The target is a HigB family toxin from a type II toxin-antitoxin system of Verrucomicrobiota. The site spans several strands and adjoining helices, where arginines lie among hydrophobic side chains.

Target: MRIITRKFLEAAKRTHAKARAPLDHWFRITRAAQWRDFNQTRKTFAHADQVTAKSGRIVTVFNITNDFRLITAIHYNRQEVFTMRFLTHAEYSKNTWIASL

Starting antibody Fv: VH: QVQLVQSGAEVKKPGASVKVSCKASGYTSDDYELSWVRQAPGQGIEWMGWIDAGDDKTNYAQKVQGRVTMTTDRSTSTAYMDLRSLRSDDTAVYYCARGAETEDSFGYFLEPLAVWGQGTTVTVSS VL: DVVMTQSPLSLPVTLGQPASISCRSSQSLVGYDGNSYLNWFQQRPGQSPRRLIYKASNRASGVPDRFSGSGSGTDFTLKISRVEAEDVGFYYCMQDDFRSYTFGGGTKVEIK

Computed backbone of the complex, before any changes:
Amino acid sequence: MRIITRKFLEAAKRTHAKARAPLDHWFRITRAAQWRDFNQTRKTFAHADQVTAKSGRIVTVFNITNDFRLITAIHYNRQEVFTMRFLTHAEYSKNTWIASL
Amino acid sequence: QVQLVQSGAEVKKPGASVKVSCKASGYTSDDYELSWVRQAPGQGIEWMGWIDAGDDKTNYAQKVQGRVTMTTDRSTSTAYMDLRSLRSDDTAVYYCARGAETEDSFGYFLEPLAVWGQGTTVTVSS
Amino acid sequence: DVVMTQSPLSLPVTLGQPASISCRSSQSLVGYDGNSYLNWFQQRPGQSPRRLIYKASNRASGVPDRFSGSGSGTDFTLKISRVEAEDVGFYYCMQDDFRSYTFGGGTKVEIK
């Protein structure tokens, strides 16, 4: 998958030192993946979840440890993953991020 | 405002290679996509492939697969398209075209083929 | 591969009159976000192509409002509400819903 952007991930790792190794792992696995649909995404990351935002956009949420959530959008036909939000579990659980998407 | 300036016209013999350059100015994004397209005389537009400048990943059109190499030089903000084993039906105007960045409240996006170079005429004749 | 079919191939028009160009794709162009990933380009004689429309209906910066795009899924239309002399040239649709982009065959707009 093409990951758009690395700059977003580097910012997240600077803000959350505990997320560095888990985000590097997610990046390495995802960059090598060739997912055609969400079923294949979930075979790679079993806890991945698909959520419909208020805009009608479909986002895919990855667990980055129990403490963090990476919000993405995936264009399967283009083999592209867009990094949208990086949230603590507390921020994610408030569901306020859904309204901004 | 990205501007794309391409190298000058080329005249080549069959079996030769051509390397067309595309220099960008006024752009500072770390991640961008650059496409190459061509247009034979009196013909439509044909997409040849793209390169991702962030990681040098490429995707080539099937008809030029194995004969084309697309590269970037980040130090000079220049992209290159190298077409080998030239044939007379490779005679065309070659364009580079770069995506535009869009950022909204949702996130960061790339819209392909937003900005075009002036074109480079490549003539392949005996 | 996604096949893009344009009609008509040639469109003679009278200055000040409307023009309409059709583009049809062999596959749905509805992306992950519900948008249709269809672009329109203009190529004036002797010039590089320029983007007119992206995501089916959005005008690119600097494009006059006489140009409009419509349609979704597989069927798309470019309209010029009143043709001007500078609108002479070729018009191409292009899909970017897939990794490999494909262009339509083009439509020549010329003054009668």

The structures here are all modeled, so read every effect on binding as a prediction, not a measurement. Numbering is sequential along each chain. Antibody residues are marked VH or VL, and unmarked ones are the target's. Each mutant is compared with the parent sequence, meaning the best design so far.

VL D97Y replaces a CDR-L3 aspartate that hydrogen-bonds to H75 and N77. With this edit, predicted binding weakens. The tyrosine rests on N77 and makes a backbone hydrogen bond there, but the bonds to H75 vanish, probably because the ring is too bulky.

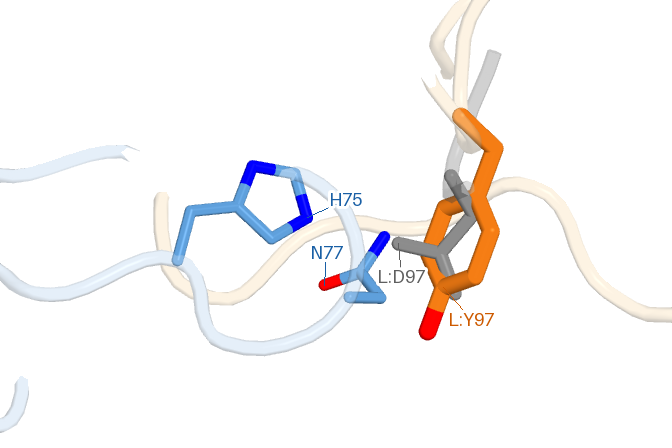
VL D97Y beside H75 and N77, with the old side chain gray, the new one orange and target residues blue. In every panel, a dashed line is a polar contact in that particular model; some don't hold up in repeat predictions, and the text doesn't count them.

VL D96N neutralizes the neighboring aspartate, which holds R78 by a salt bridge and a backbone hydrogen bond. Modeled binding is essentially unaltered. Only the backbone bond survives, suggesting that the charge is dispensable.

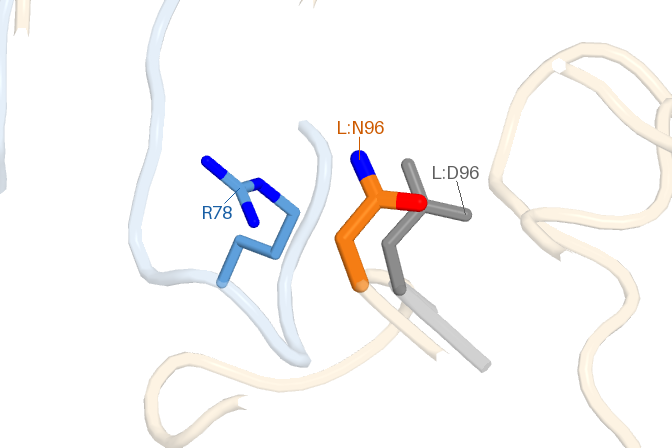
VL D96N beside R78.

VH D52W swaps out a CDR-H2 aspartate that lies against R2 and salt-bridges it. Of the two sequences, the mutant is the better predicted binder, and it becomes the parent sequence. The indole covers R2 and I4 and hydrogen-bonds to the I3 backbone. Burying more surface apparently outweighs the lost charge pair.

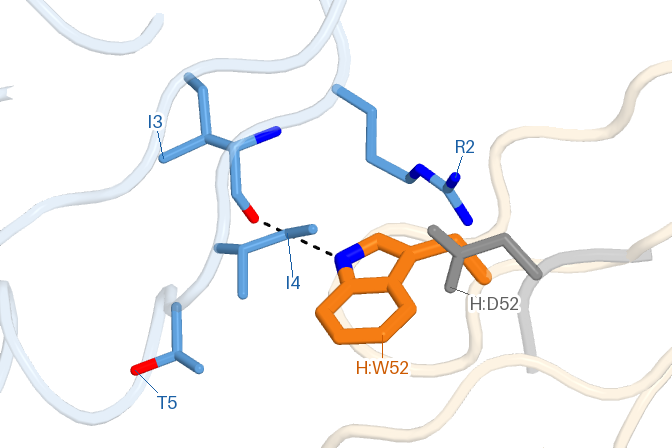
VH D52W with R2, I3, I4 and T5.

VH F109W + VL Y37G changes a CDR-H3 ring now touching R57 and a CDR-L1 ring touching H75. With both edits, computed binding weakens. Neither replacement keeps a steady contact. Glycine plausibly leaves a gap beside H75, though either edit could be responsible.

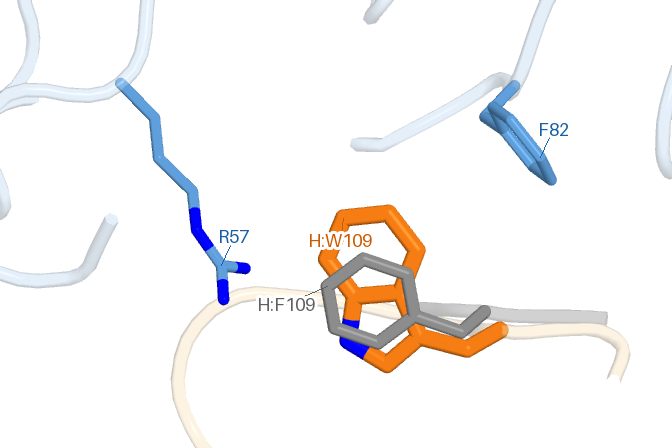
VH F109W near R57 and F82.

VH W50Q + VL D97Y replaces a CDR-H2 tryptophan lying against R2 and revisits the aspartate bonded to H75 and N77. Predicted binding is sharply reduced. The modeled complex is too uncertain to read contacts from. VL D97Y already hurt alone, and removing the indole from R2 may add to the damage.

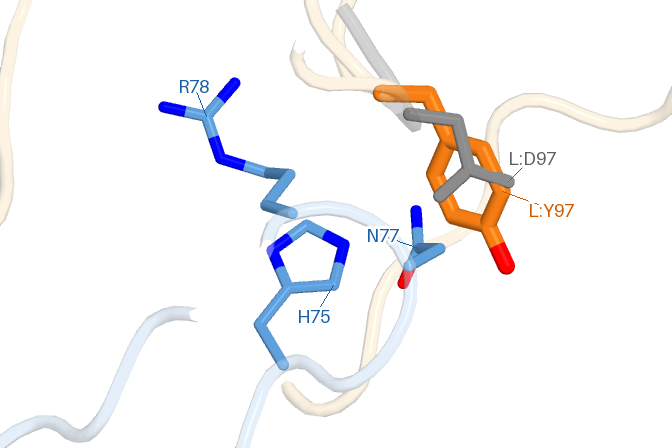
VL D97Y with H75, N77 and R78.

VH F106Y + VL D33S alters a CDR-H3 phenylalanine resting on S55 and R57 and a CDR-L1 aspartate grazing R57. Neither sequence is clearly the better predicted binder, so the parent sequence stays. The tyrosine meets R57, S100 and L101, while the serine brushes R57 and I58. Hydrogen bonds lost at I3 and K7 may offset gains at I58 and F82.

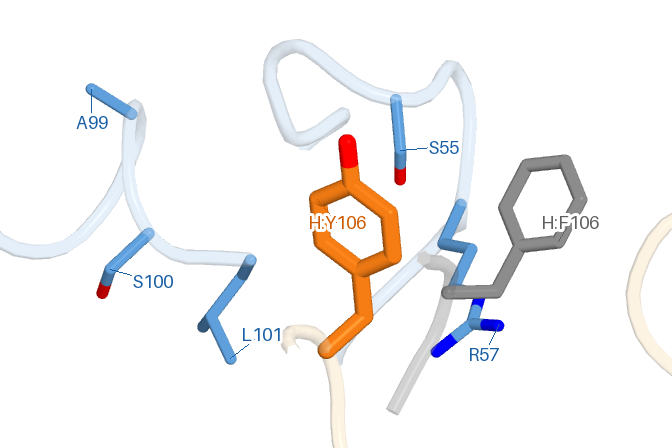
VH F106Y among S55, R57, S100 and L101.

VH K57Y + VL D96Y removes two charges. The CDR-H2 lysine touches M1 and R2 and bonds to the R31 backbone, close to that arginine's positive charge, while the aspartate pairs with R78. With these edits, predicted binding improves, and both carry forward. VH Y57 still covers M1 and R2, and VL Y96 keeps the backbone bond to R78. Relief of repulsion from R31 is a plausible reason, but neither edit is tested alone.

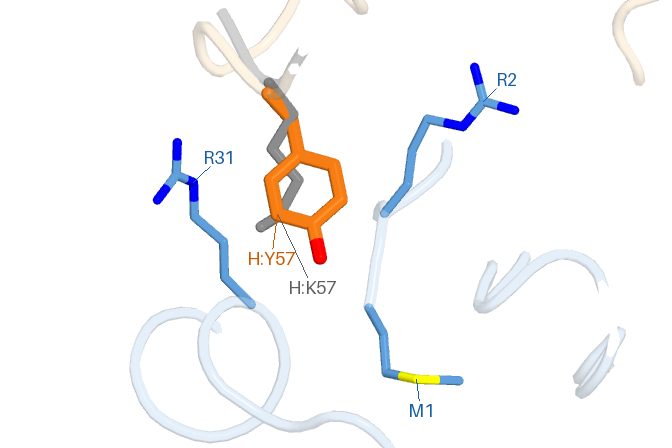
VH K57Y with M1, R2 and R31.

VH L110D + VL Y101N changes a CDR-H3 leucine with no stable contact and a CDR-L3 tyrosine that both lies against R78 and hydrogen-bonds to it. Following these edits, modeled binding is greatly reduced. The asparagine keeps a hydrogen bond but loses the packing, and the aspartate only grazes F82. Uncovering R78 and putting a charge near a hydrophobic ring could both be costly.

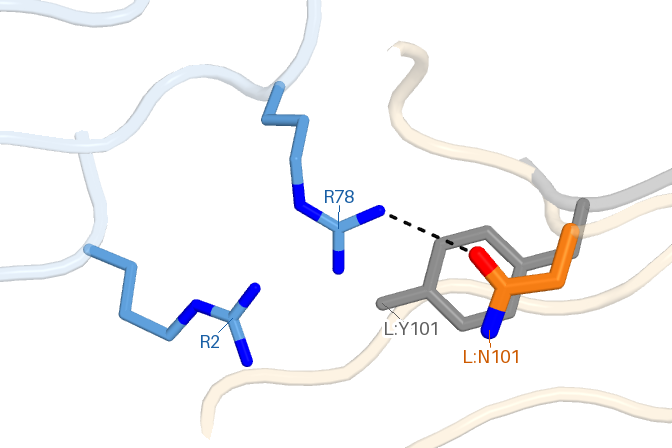
VL Y101N with R2 and R78.

VL R99P replaces a CDR-L3 arginine that leans on R78 and Q79 and bonds to N77, backbone to backbone. Of the two, the parent sequence is expected to bind better. Proline preserves the packing but has no amide hydrogen, which likely explains the missing N77 bond. VL D97 also loses its backbone bond to H75.

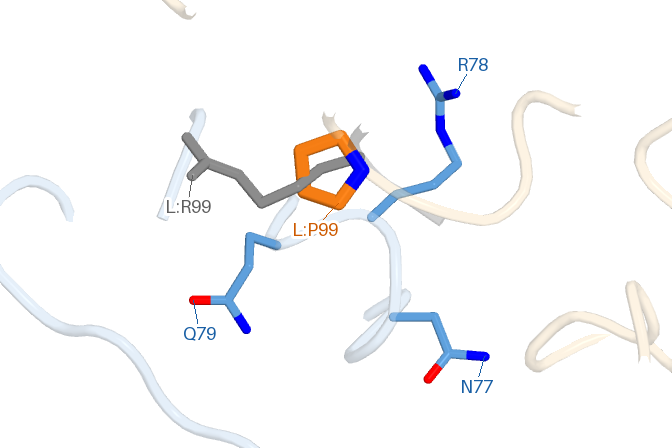
VL R99P with N77, R78 and Q79.

VL Y32W + VL D97R enlarges a CDR-L1 tyrosine nestled against A73, I74, H75 and F82, along with the aspartate bonded to H75 and N77. With this pair, predicted binding weakens severely. The tryptophan reaches only A73 and H75, and the arginine merely skims H75, N77 and R78. Both may be too large, and R78 may repel the added charge.

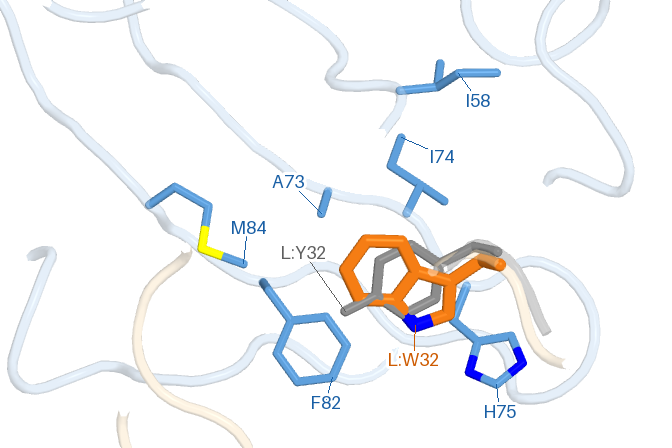
VL Y32W among A73, I74, H75 and F82.

VH Y108R + VH F109Y edits adjacent CDR-H3 rings that touch T5 and F82, respectively. Computed binding is about unchanged, and neither edit is kept. The arginine brushes T5 and F82, while the tyrosine finds no lasting partner, so the original contacts may contribute little.

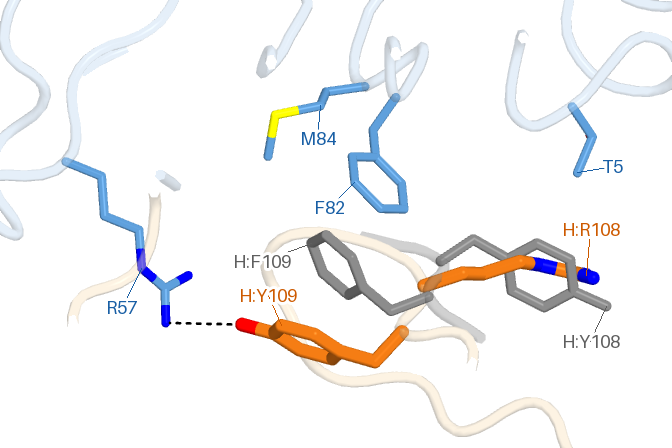
VH Y108R + VH F109Y with T5, R57, F82 and M84.

VH G99S + VL D97N changes a CDR-H3 glycine with no stable contact and, again, the aspartate bonded to H75 and N77. The mutant is the better predicted binder and becomes the parent sequence. The asparagine retains only a hydrogen bond to H75, and the serine makes no steady contact. The contacts don't explain this gain.

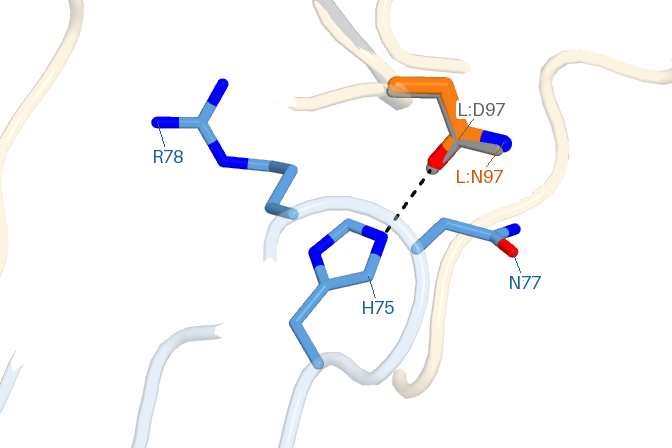
VL D97N with H75, N77 and R78.

VH D30T + VH S105E replaces a CDR-H1 aspartate without a steady partner and a CDR-H3 serine whose backbone bonds to R85. With these edits, predicted binding holds steady, and the parent sequence stays. The threonine is equally unengaged, and the glutamate keeps the R85 bond, as one might expect of a main-chain contact.

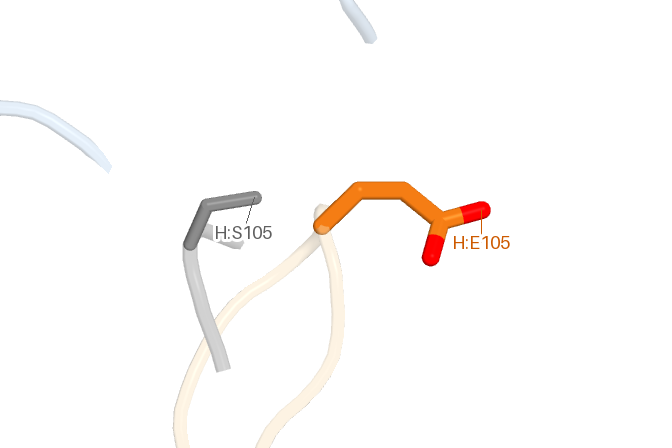
VH S105E, with the old binder laid onto the new pose and no target residue close enough to draw.

VH W52F + VL Y37A shrinks the tryptophan on R2 and I4 and the tyrosine on H75. Modeled binding is much reduced. Phenylalanine still touches R2 and I4, but alanine loses H75, and contacts with I74, R85 and L101 disappear elsewhere. Both mutants that truncate VL Y37 fare worse, hinting that its ring matters, although each carries another edit.

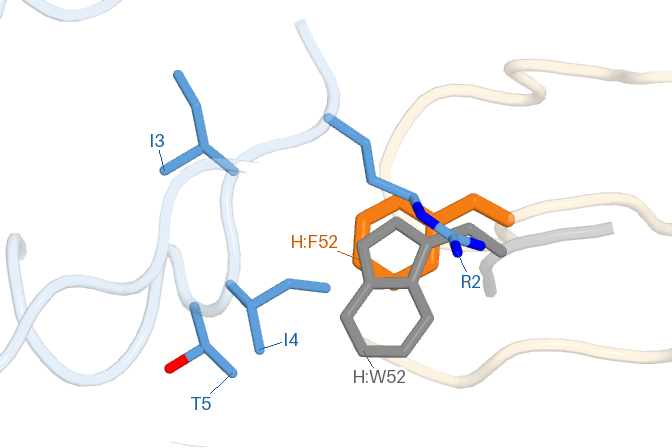
VH W52F with R2, I3, I4 and T5.

VL Y32T + VL F98Y alters the tyrosine on A73, I74, H75 and F82 and a CDR-L3 phenylalanine on N77. Here the parent sequence is the better predicted binder. VL Y98 still rests on N77, whereas the threonine trades its position's packing for a hydrogen bond to the I74 backbone. That trade is the likelier cause.

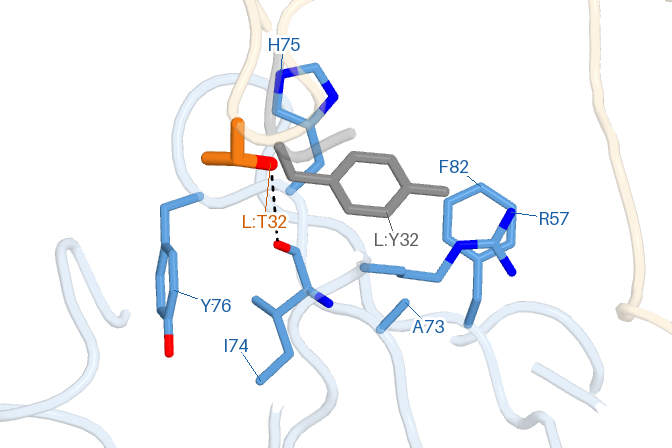
VL Y32T among A73, I74, H75 and F82.

VH L110Y + VL R99P replaces the leucine, now grazing I4 and R78, and the arginine contacting N77, R78 and Q79. With both, computed binding holds steady, and neither is kept. Proline again loses the N77 bond, while the tyrosine settles against I4. The new packing may compensate, though the parent sequence has changed since proline was tried alone.

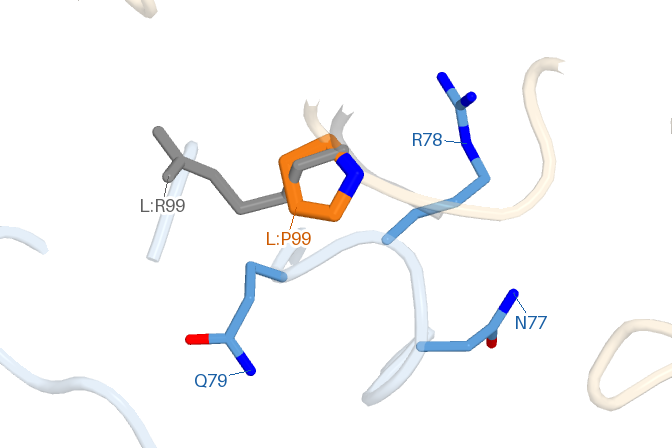
VL R99P beside N77, R78 and Q79.

The best design overall carries VH D52W + VH K57Y + VH G99S + VL D96Y + VL D97N and is predicted to bind far better than the starting Fv.

Final sequence: VH: QVQLVQSGAEVKKPGASVKVSCKASGYTSDDYELSWVRQAPGQGIEWMGWIWAGDDYTNYAQKVQGRVTMTTDRSTSTAYMDLRSLRSDDTAVYYCARSAETEDSFGYFLEPLAVWGQGTTVTVSS VL: DVVMTQSPLSLPVTLGQPASISCRSSQSLVGYDGNSYLNWFQQRPGQSPRRLIYKASNRASGVPDRFSGSGSGTDFTLKISRVEAEDVGFYYCMQYNFRSYTFGGGTKVEIK

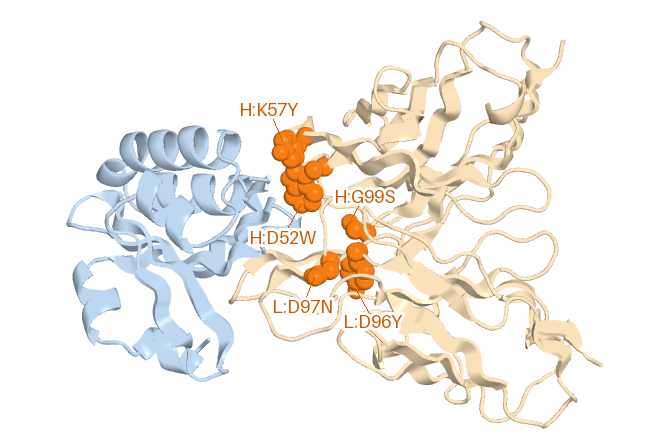
The whole final complex, with the target pale blue, the binder pale orange and side chains that differ from the start as orange spheres.

The predictions favor aromatic side chains laid over this target's arginines and hydrophobic patches. VH W50, VH W52 and VH Y57 gather around R2, and the tryptophan at VH 52, which also reaches I4, is the one gain traced to a single edit. VH E33 and VH D55 supply salt bridges to R2 and R31, though their value is untested.

Along the stretch from A73 to F82, the models favor tyrosines at VL 32, VL 37 and VL 101, a small polar residue at VL 97 to bond with H75, and a backbone at VL 99 that can bond with N77. VL 96 and VH 105 bond through their backbones and appear tolerant of different side chains.

The predictions argue against bulk at VL 97, proline alone at VL 99 and, less certainly because those edits come in pairs, an acid at VH 110 or smaller replacements for the rings covering R2, H75 and R78.